# Mutations in a minibinder against the transcriptional regulator TrmB

The target is the transcriptional regulator TrmB from the Bacteroidota/Chlorobiota group, or possibly one domain of it.

Target sequence: MRRALVPFGETEMEILQVVWELGEASVADVHARLGGDRAYTTVMTVMRNLADKGYLTFRKQGRMYVYRPAVPPEEFKSDLLKRLVDKVFGSPLELVQTLVRQESLGPDELAELQRLIEKLEESDDAA

Starting binder: SARERFIRDMFPEFLDYAAEQIRKVLRARGEDPDSAFSSPEALRRFYERASEAFLRVVRAMFGQ

Here is the predicted structure of the unmutated complex.
Amino acid sequence: MRRALVPFGETEMEILQVVWELGEASVADVHARLGGDRAYTTVMTVMRNLADKGYLTFRKQGRMYVYRPAVPPEEFKSDLLKRLVDKVFGSPLELVQTLVRQESLGPDELAELQRLIEKLEESDDAA
Amino acid sequence: SARERFIRDMFPEFLDYAAEQIRKVLRARGEDPDSAFSSPEALRRFYERASEAFLRVVRAMFGQ
């Protein structure tokens, strides 16, 4: 199952948030909540894609499919945030450089810091 | 809106994540991991810079 590694657009995030708010939702429920800002077929396609990506699950209830979140919102938020940091800044270390506005570190210093951080994280995992 | 809800929901998570990454770097360098947060000025600077950095994340997510 592929989760949290696929880029999100505004429409995908909007629809996912509506399903979180509703708890369970058909395509019609989401479409109605969006107030006609998106075509029904767009909502349907996006919800199917979100299920394929592992963010929603669904079941058949009568004649319709009812979708629900496949992962807790907290888990999704954590995974999405890590991916966005990597995409926008390149790495957590480069995020830190941005936040402290330090003059650029040389490649050797960056590599050394990365090795030290990895070593510390391996010690935590070994425990 | 989706953008406004994203900011409301994710900005606190981003602040926590960013602060933890700073602590990891300081710890790895043998420095006090709390030194970046130890004064009102340091906290204000962190918050300001983290806000600016987070807006870059929002732009990557929503195109603005």
């Amino acid at each position: 199952m592929r989760r949290a590694l696929v880029p999100f657009g505004e429409t995908e995030m909007e629809i996912l948030q509506v399903v979180w708010e509703l708890g369970e939702a058909s395509v019609a429920d989401v479409h109605a909540r969006l107030g006609g800002d998106r075509a029904y077929t767009t909502v349907m396609t996006v919800m199917r894609n979100l299920a394929d990506k592992g963010y929603l699950t669904f079941r058949k209830q009568g004649r319709m499919y009812v979708y629900r979140p496949a992962v807790p919102p907290e888990e999704f938020k954590s995974d999405l945030l890590k991916r966005l940091v990597d995409k926008v800044f390149g790495s957590p270390l480069e995020l830190v450089q941005t936040l402290v506005r330090q003059e650029s570190l040389g490649p050797d210093e960056l590599a050394e810091l990365q090795r030290l951080i990895e070593k510390l994280e391996e010690s935590d995992d070994a425990a | 809106s989706a953008r406004e809800r994203f900011i409301r929901d994710m900005f606190p998570e981003f602040l926590d994540y960013a602060a933890e990454q700073i602590r990891k770097v300081l710890r790895a360098r043998g420095e006090d991991p709390d030194s970046a947060f130890s004064s009102p000025e340091a906290l204000r600077r962190f918050y300001e810079r983290a806000s600016e950095a987070f807006l870059r994340v929002v732009r990557a997510m929503f195109g603005q």

All structures and changes in binding described here are computed predictions, unconfirmed by measurement.

Round 1. Owing to Y17N/A18L, the complex is predicted to weaken greatly. In the parent, Y17 on the binder's first helix lies against target L81, K82, V85 and L95, while binder A18 grazes target L95 and L99. The variant cannot be placed reliably. Asparagine probably covers this largely hydrophobic patch poorly, and leucine may crowd it. The starting design remains the parent.

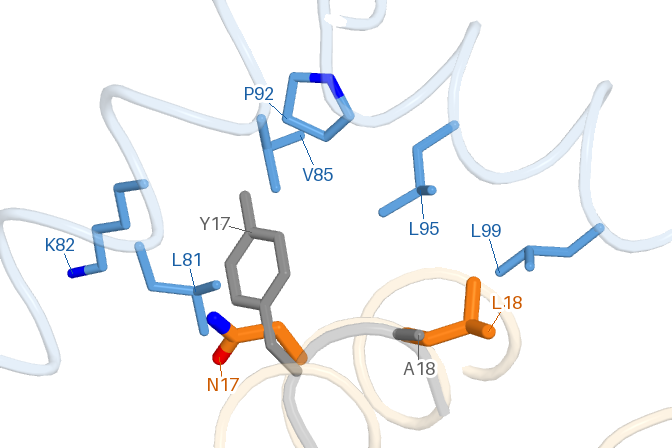
Y17N/A18L laid onto the parent's pose near target L81, V85, L95 and L99, with old side chains gray, new ones orange and target residues blue. Only one of the repeated predictions is pictured each time, with dashes for its possible hydrogen bonds; the text goes by what most predictions agree on, which may be fewer bonds.

Round 2. Under A2S/R5H/Q21H, predicted binding to the target is essentially unaffected. Binder positions 2 and 21 still meet target E14 and P92, respectively. Histidine at position 5 gives up a salt bridge to target E21 and only brushes target Q17, which suggests that the bridge contributes little. The parent is kept.

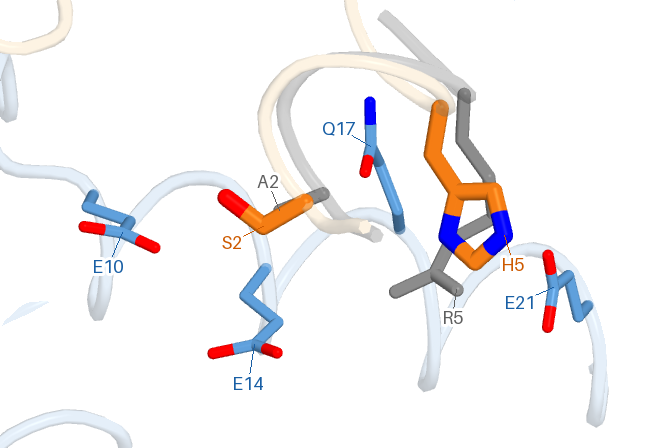
R5H and A2S beside target E10, E14, Q17 and E21.

Round 3. The short version for R29A/A53L: binding is expected to improve. On the binder's second helix, A53 meets only target F89, whereas leucine also reaches T98 and L99. Binder position 29 lets go of target L113. Elsewhere, the backbone of binder A2 gains hydrogen bonds to target E10 and Q17, while binder K24 loses its salt bridge to target E121. The gain could come from either mutation or from these wider adjustments, and both mutations are carried forward.

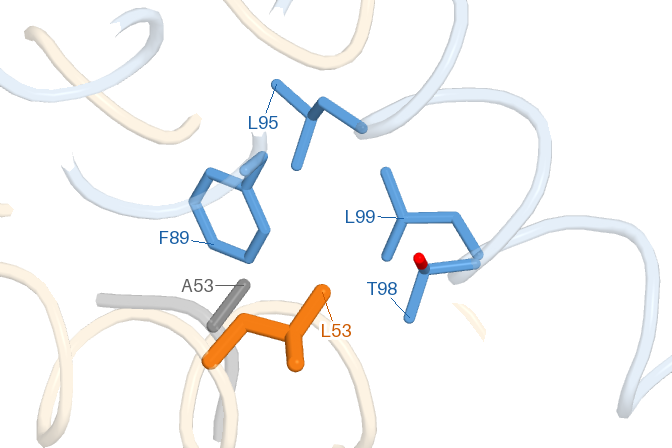
A53L near target F89, T98 and L99, with the old binder laid onto the new pose.

Round 4. Under I7L/V57L, the predicted affinity of this binder hardly moves. Position 7 has no lasting contact with the target in either form. Binder L57 keeps valine's contacts with target L84 and F89 and adds V88, so the site seems to accept a larger aliphatic group without rewarding it. Neither mutation is adopted.

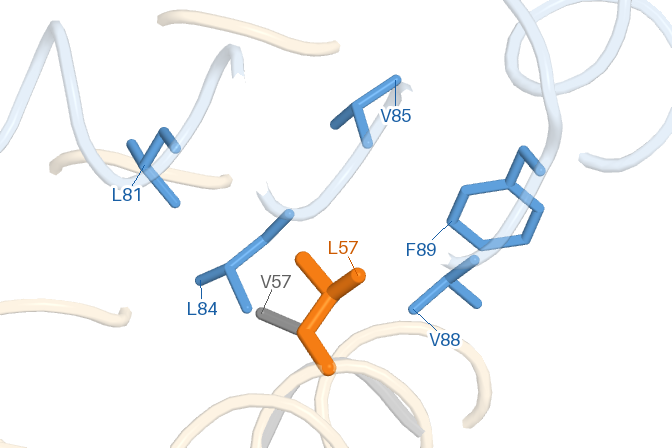
V57L near target L84, V88 and F89, with the old binder laid onto the new pose.

Round 5. Owing to I7L/E13R/K24R, the modelled complex strengthens. Binder E13 sits near the like charge of target E74, and arginine turns that pairing into a salt bridge, although it now lies against the positive target K77. Binder D9 also gains a salt bridge to that lysine. Since binder L7 stays off the interface and R24 only grazes target L120, the charge reversal is the likeliest cause. This variant becomes the parent.

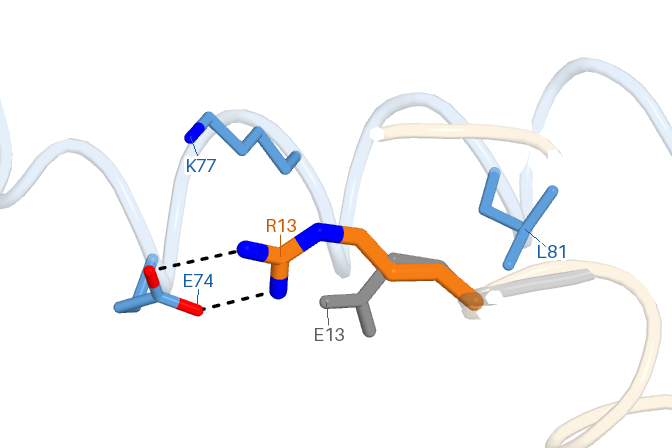
E13R near target E74 and K77, with the old binder laid onto the new pose.

Round 6. Under R24K/L53A, computed binding to the target is about the same. Binder position 24 loses its faint contact with target L120, and position 53 withdraws from target T98 and L99 while keeping F89. Leucine's extra reach therefore appears dispensable in this background, a caution against crediting it alone for round 3. The parent retains R24 and L53.

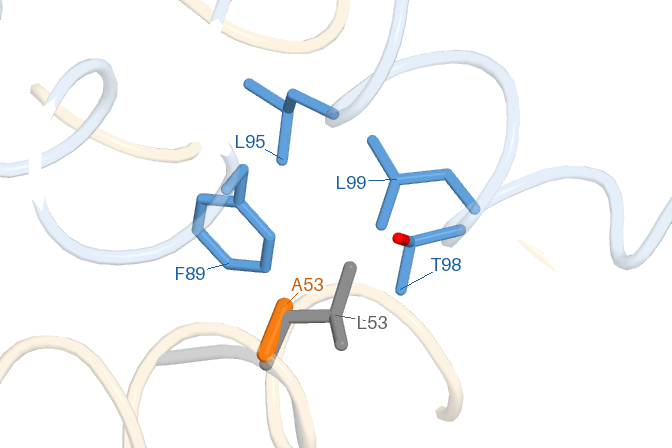
L53A beside target F89, L95, T98 and L99.

Round 7. The short version for A28L/R56W/M61V: much worse binding is predicted. Binder R56 rests on target V88 and F89 and hydrogen bonds to the V88 backbone, whereas tryptophan only skims target I117. Binder V61 touches target L5 and L84 but lacks the parent's main-chain hydrogen bond to V6 in a target loop. Binder position 28 also leaves target L116. Any of these losses could matter, and the parent stands.

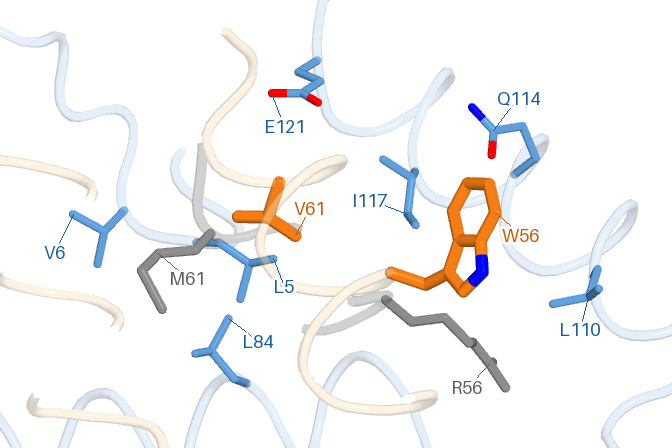
M61V and R56W with target L5, V6, L84 and I117, the old binder laid onto the new pose.

Round 8. Under R13Y/V25L, the predicted affinity moves sharply downward. Binder Y13 lies against target E74 and K77 but cannot form arginine's salt bridge, and binder L25 still meets target V96. The pose shifts, and binder R56 loses its hydrogen bond to target V88. The missing charge, the added bulk or both may be responsible, and neither mutation is kept.

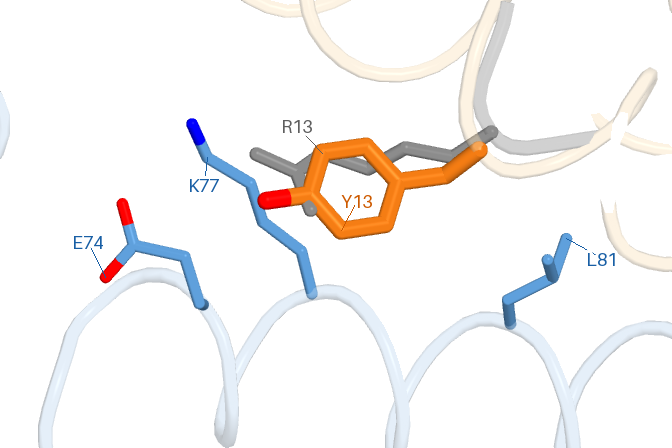
R13Y near target E74, K77 and L81, with the old binder laid onto the new pose.

Round 9. Owing to F6D/R13E/V57I, the complex is expected to weaken severely, and no dependable pose emerges. The parent's F6 nestles among target M13, W20, K77 and L80, a mostly nonpolar site where burying aspartate should be costly. R13E would again put an acid beside target E74. V57I, facing target L84 and F89, looks milder but is not tested separately. The parent is unchanged.

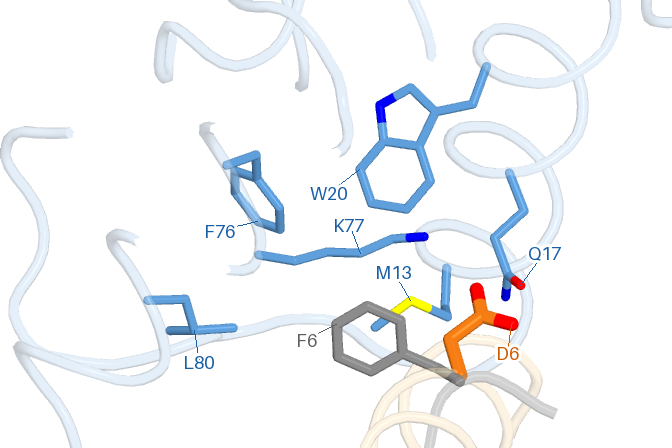
F6D laid onto the parent's pose among target M13, W20, K77 and L80.

Round 10. Under M10E/V25Y, predicted binding to the target is far worse. In the parent, M10 contacts target K77 and L81, and binder V25 contacts target V96. The variant has no trustworthy placement, but glutamate plausibly suits the leucine surface poorly, and tyrosine may be too large for valine's space. Both mutations are dropped.

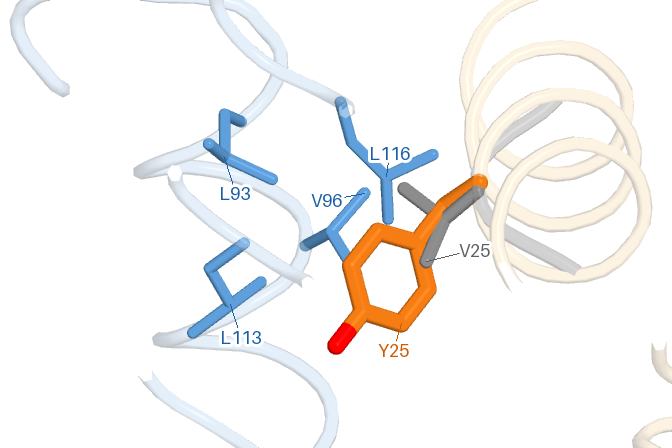
V25Y laid onto the parent's pose near target L93, V96, L113 and L116.

Round 11. The short version for R3G/F6H/V57L: binding is expected to be much poorer, with no clear bound pose. The parent's R3 hydrogen bonds to the backbone of target F8 and, through its own backbone, to target E10. Glycine removes the side chain and may loosen the helix, while histidine brings polarity to the site held by binder F6. V57L was tolerated in round 4, making the other two the likelier causes. The parent stays.

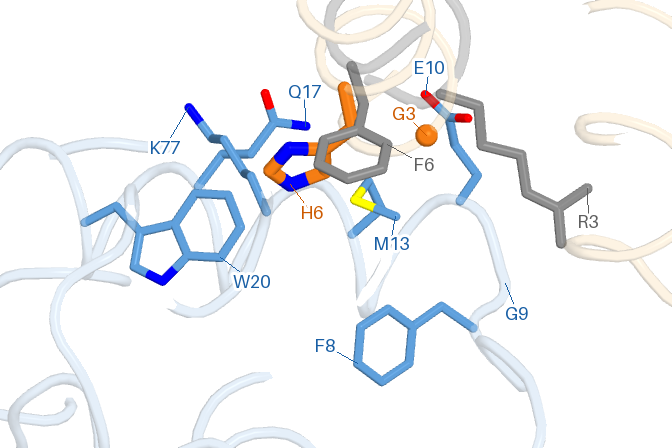
F6H and R3G laid onto the parent's pose near target F8, E10, M13 and W20.

Round 12. Under A29H/L53M/M61Y, the computed affinity moves downward. Binder H29 makes no stable contact, and M53 keeps leucine's partners while adding target L95. Binder Y61 meets target P7, L80 and L84 but gives up the packing and backbone bond with V6. Binder F6 also leaves target K77, and binder R56 loses its bond to target V88. The rigid ring at position 61 may fit less well than flexible methionine. The variant is set aside.

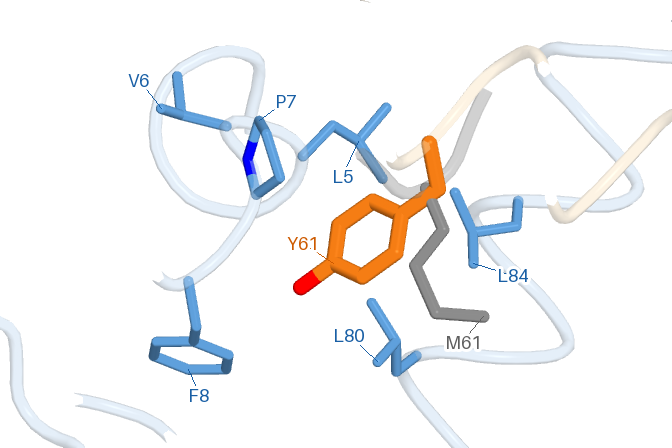
M61Y near target V6, P7, L80 and L84, with the old binder laid onto the new pose.

Round 13. Owing to R3D/R13E, the complex is predicted to weaken drastically, and its arrangement becomes uncertain. In the parent, these arginines hydrogen bond at target F8 and E10 and pair with target E74. Acids in their place would lie near those same glutamates, so repulsion probably compounds the loss of the arginine bonds. The parent is retained.

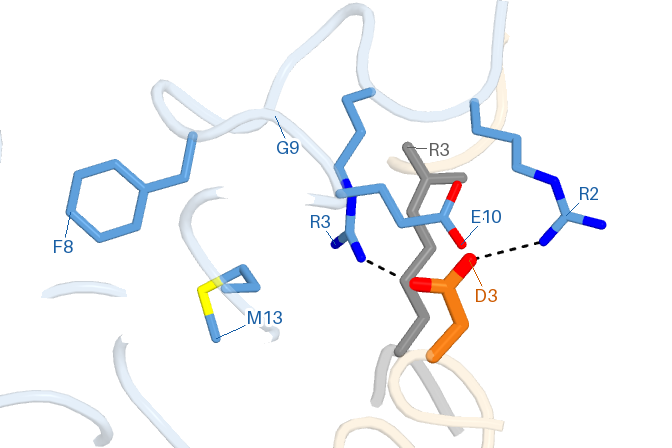
R3D beside target F8, G9, E10 and M13.

Round 14. Under R13A/L53A/V57L, modelled binding to the target is worse. Binder A13 loses the salt bridge to target E74, binder A53 keeps only target F89, and binder L57 adds target V85 and V88. Binder F6 parts from target K77, and the hydrogen bond from binder R56 disappears. Because L53A and V57L each appeared in a neutral round, R13A is the main suspect. None is carried forward.

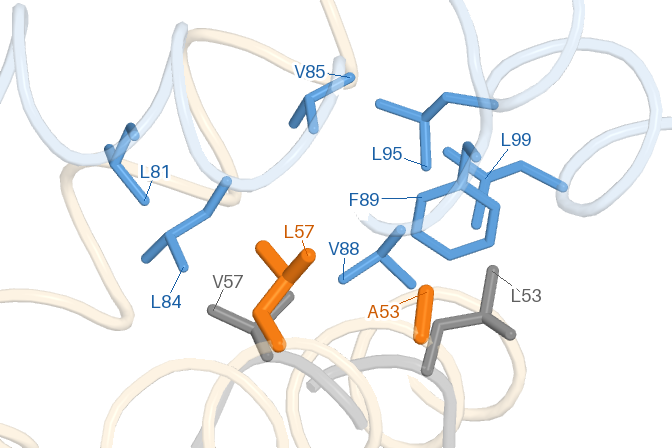
V57L and L53A beside target L84, V85, V88, F89 and L99.

Round 15. The short version for R5E/A18M/R49E: far weaker binding is predicted. Binder R49 donates hydrogen bonds to the backbone of target L99 and V100, which glutamate cannot do, although it touches target L99 and Q102. Binder M18 packs more fully than alanine against target L95 and L99, possibly wedging the surfaces apart, while position 5 still only brushes target Q17. Binder L53 loses target T98, and binder R56 loses its hydrogen bond. The parent stands.

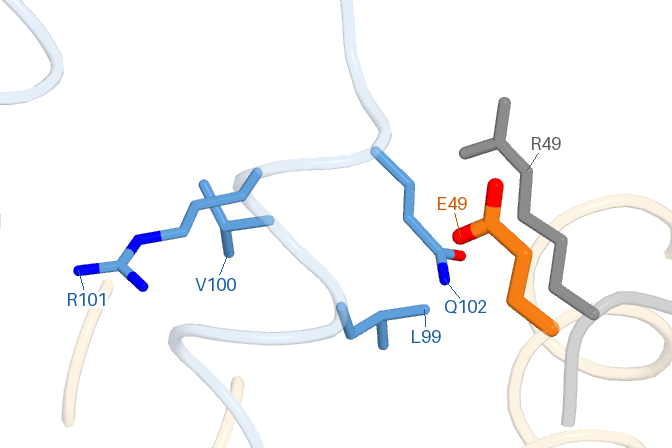
R49E beside target L99, V100, R101 and Q102.

Round 16. Under F6Y/F62L, the expected affinity falls steeply. Binder Y6 keeps target M13 and W20 but trades K77 and L80 for F76, perhaps to accommodate its hydroxyl. Binder L62 loses phenylalanine's hold on target V6 and M13. Backbone hydrogen bonds from binder A2 to target Q17 and from binder M61 to target V6 also vanish. Both mutations look conservative, yet together they seem to unsettle this end of the interface, and neither is kept.

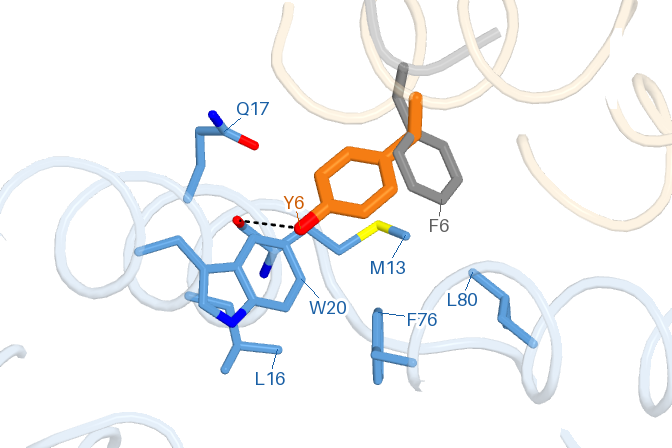
F6Y near target M13, W20, F76 and L80, with the old binder laid onto the new pose.

Round 17. Owing to R5M/A29I/A60L, the modelled complex weakens greatly. Binder M5 and I29 only graze target Q17 and L113, respectively. Where binder A60 makes light contact, leucine presses on target R2, K87 and V88 and gains a main-chain hydrogen bond with L5. However, binder R56 loses both target F89 and its bond to V88, suggesting that the leucine displaces this neighbour one helical turn away. The parent is kept.

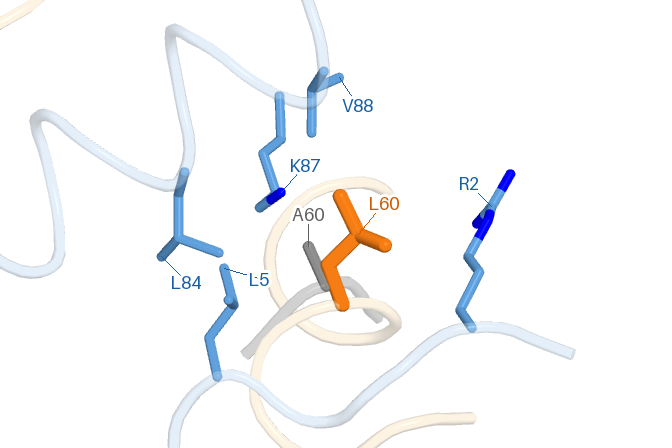
A60L beside target R2, L5, K87 and V88.

Round 18. Under F14D/I22L, predicted binding to the target is much worse, and the variant finds no convincing pose. The parent's F14 covers target L81 and L95, and its I22 covers target V96 and L99. A carboxylate between leucines is the more obvious liability, though the altered branching at position 22 may contribute. The mutations are discarded.

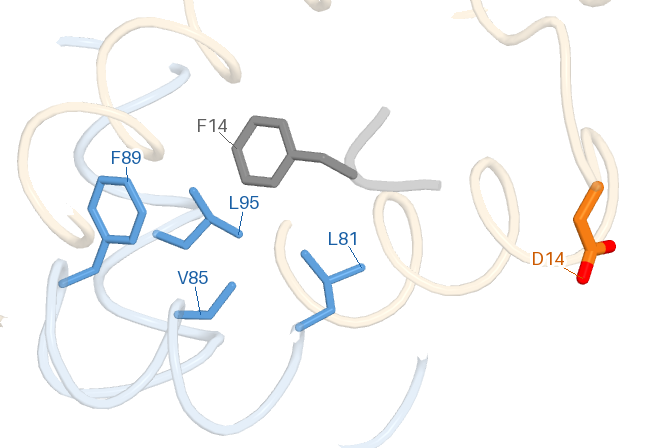
F14D laid onto the parent's pose among target L81, V85, F89 and L95.

The best design overall is the parent from round 5, carrying I7L/E13R/K24R/R29A/A53L. It is predicted to bind far better than the starting design, and its interface is modelled with confidence.

Final binder: SARERFLRDMFPRFLDYAAEQIRRVLRAAGEDPDSAFSSPEALRRFYERASELFLRVVRAMFGQ

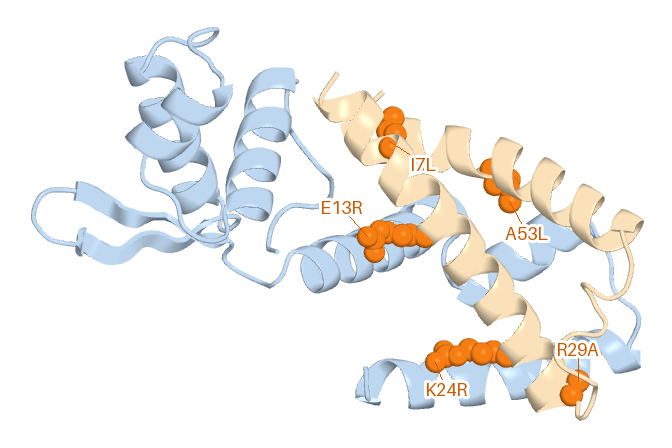
The final complex, with the target pale blue, the binder pale orange and side chains that differ from the start as orange spheres.

The predictions favor a broad hydrophobic face built from both binder helices. On the first, F6 sits by target M13, W20 and L80, binder M10, F14 and Y17 cover the area around target L81 and L95, and binder I22 and V25 meet target V96. On the second, positions 53 and 57 face target F89, with alanine or leucine tolerated at 53 and valine or leucine at 57. Flexible M61 and aromatic F62 of the binder hold the target loop at V6.

Around this face, the predictions favor arginine at binder position 13, opposite target E74, and at positions 3, 49 and 56, where it hydrogen bonds to the target backbone. Binder D9 complements target K77. Binder positions 2, 5, 7, 21 and 24 appear to accept modest changes.

The predictions disfavor acids at the hydrophobic positions or in place of the arginines at 3, 13 and 49, polar rings at position 6, and added bulk at 18, 25 and 60. Because the mutations come in groups, these preferences are inferences. More contact is not enough in itself: every variant that loses the hydrogen bond from binder R56 to target V88 is predicted to bind worse, even when it gains packing elsewhere.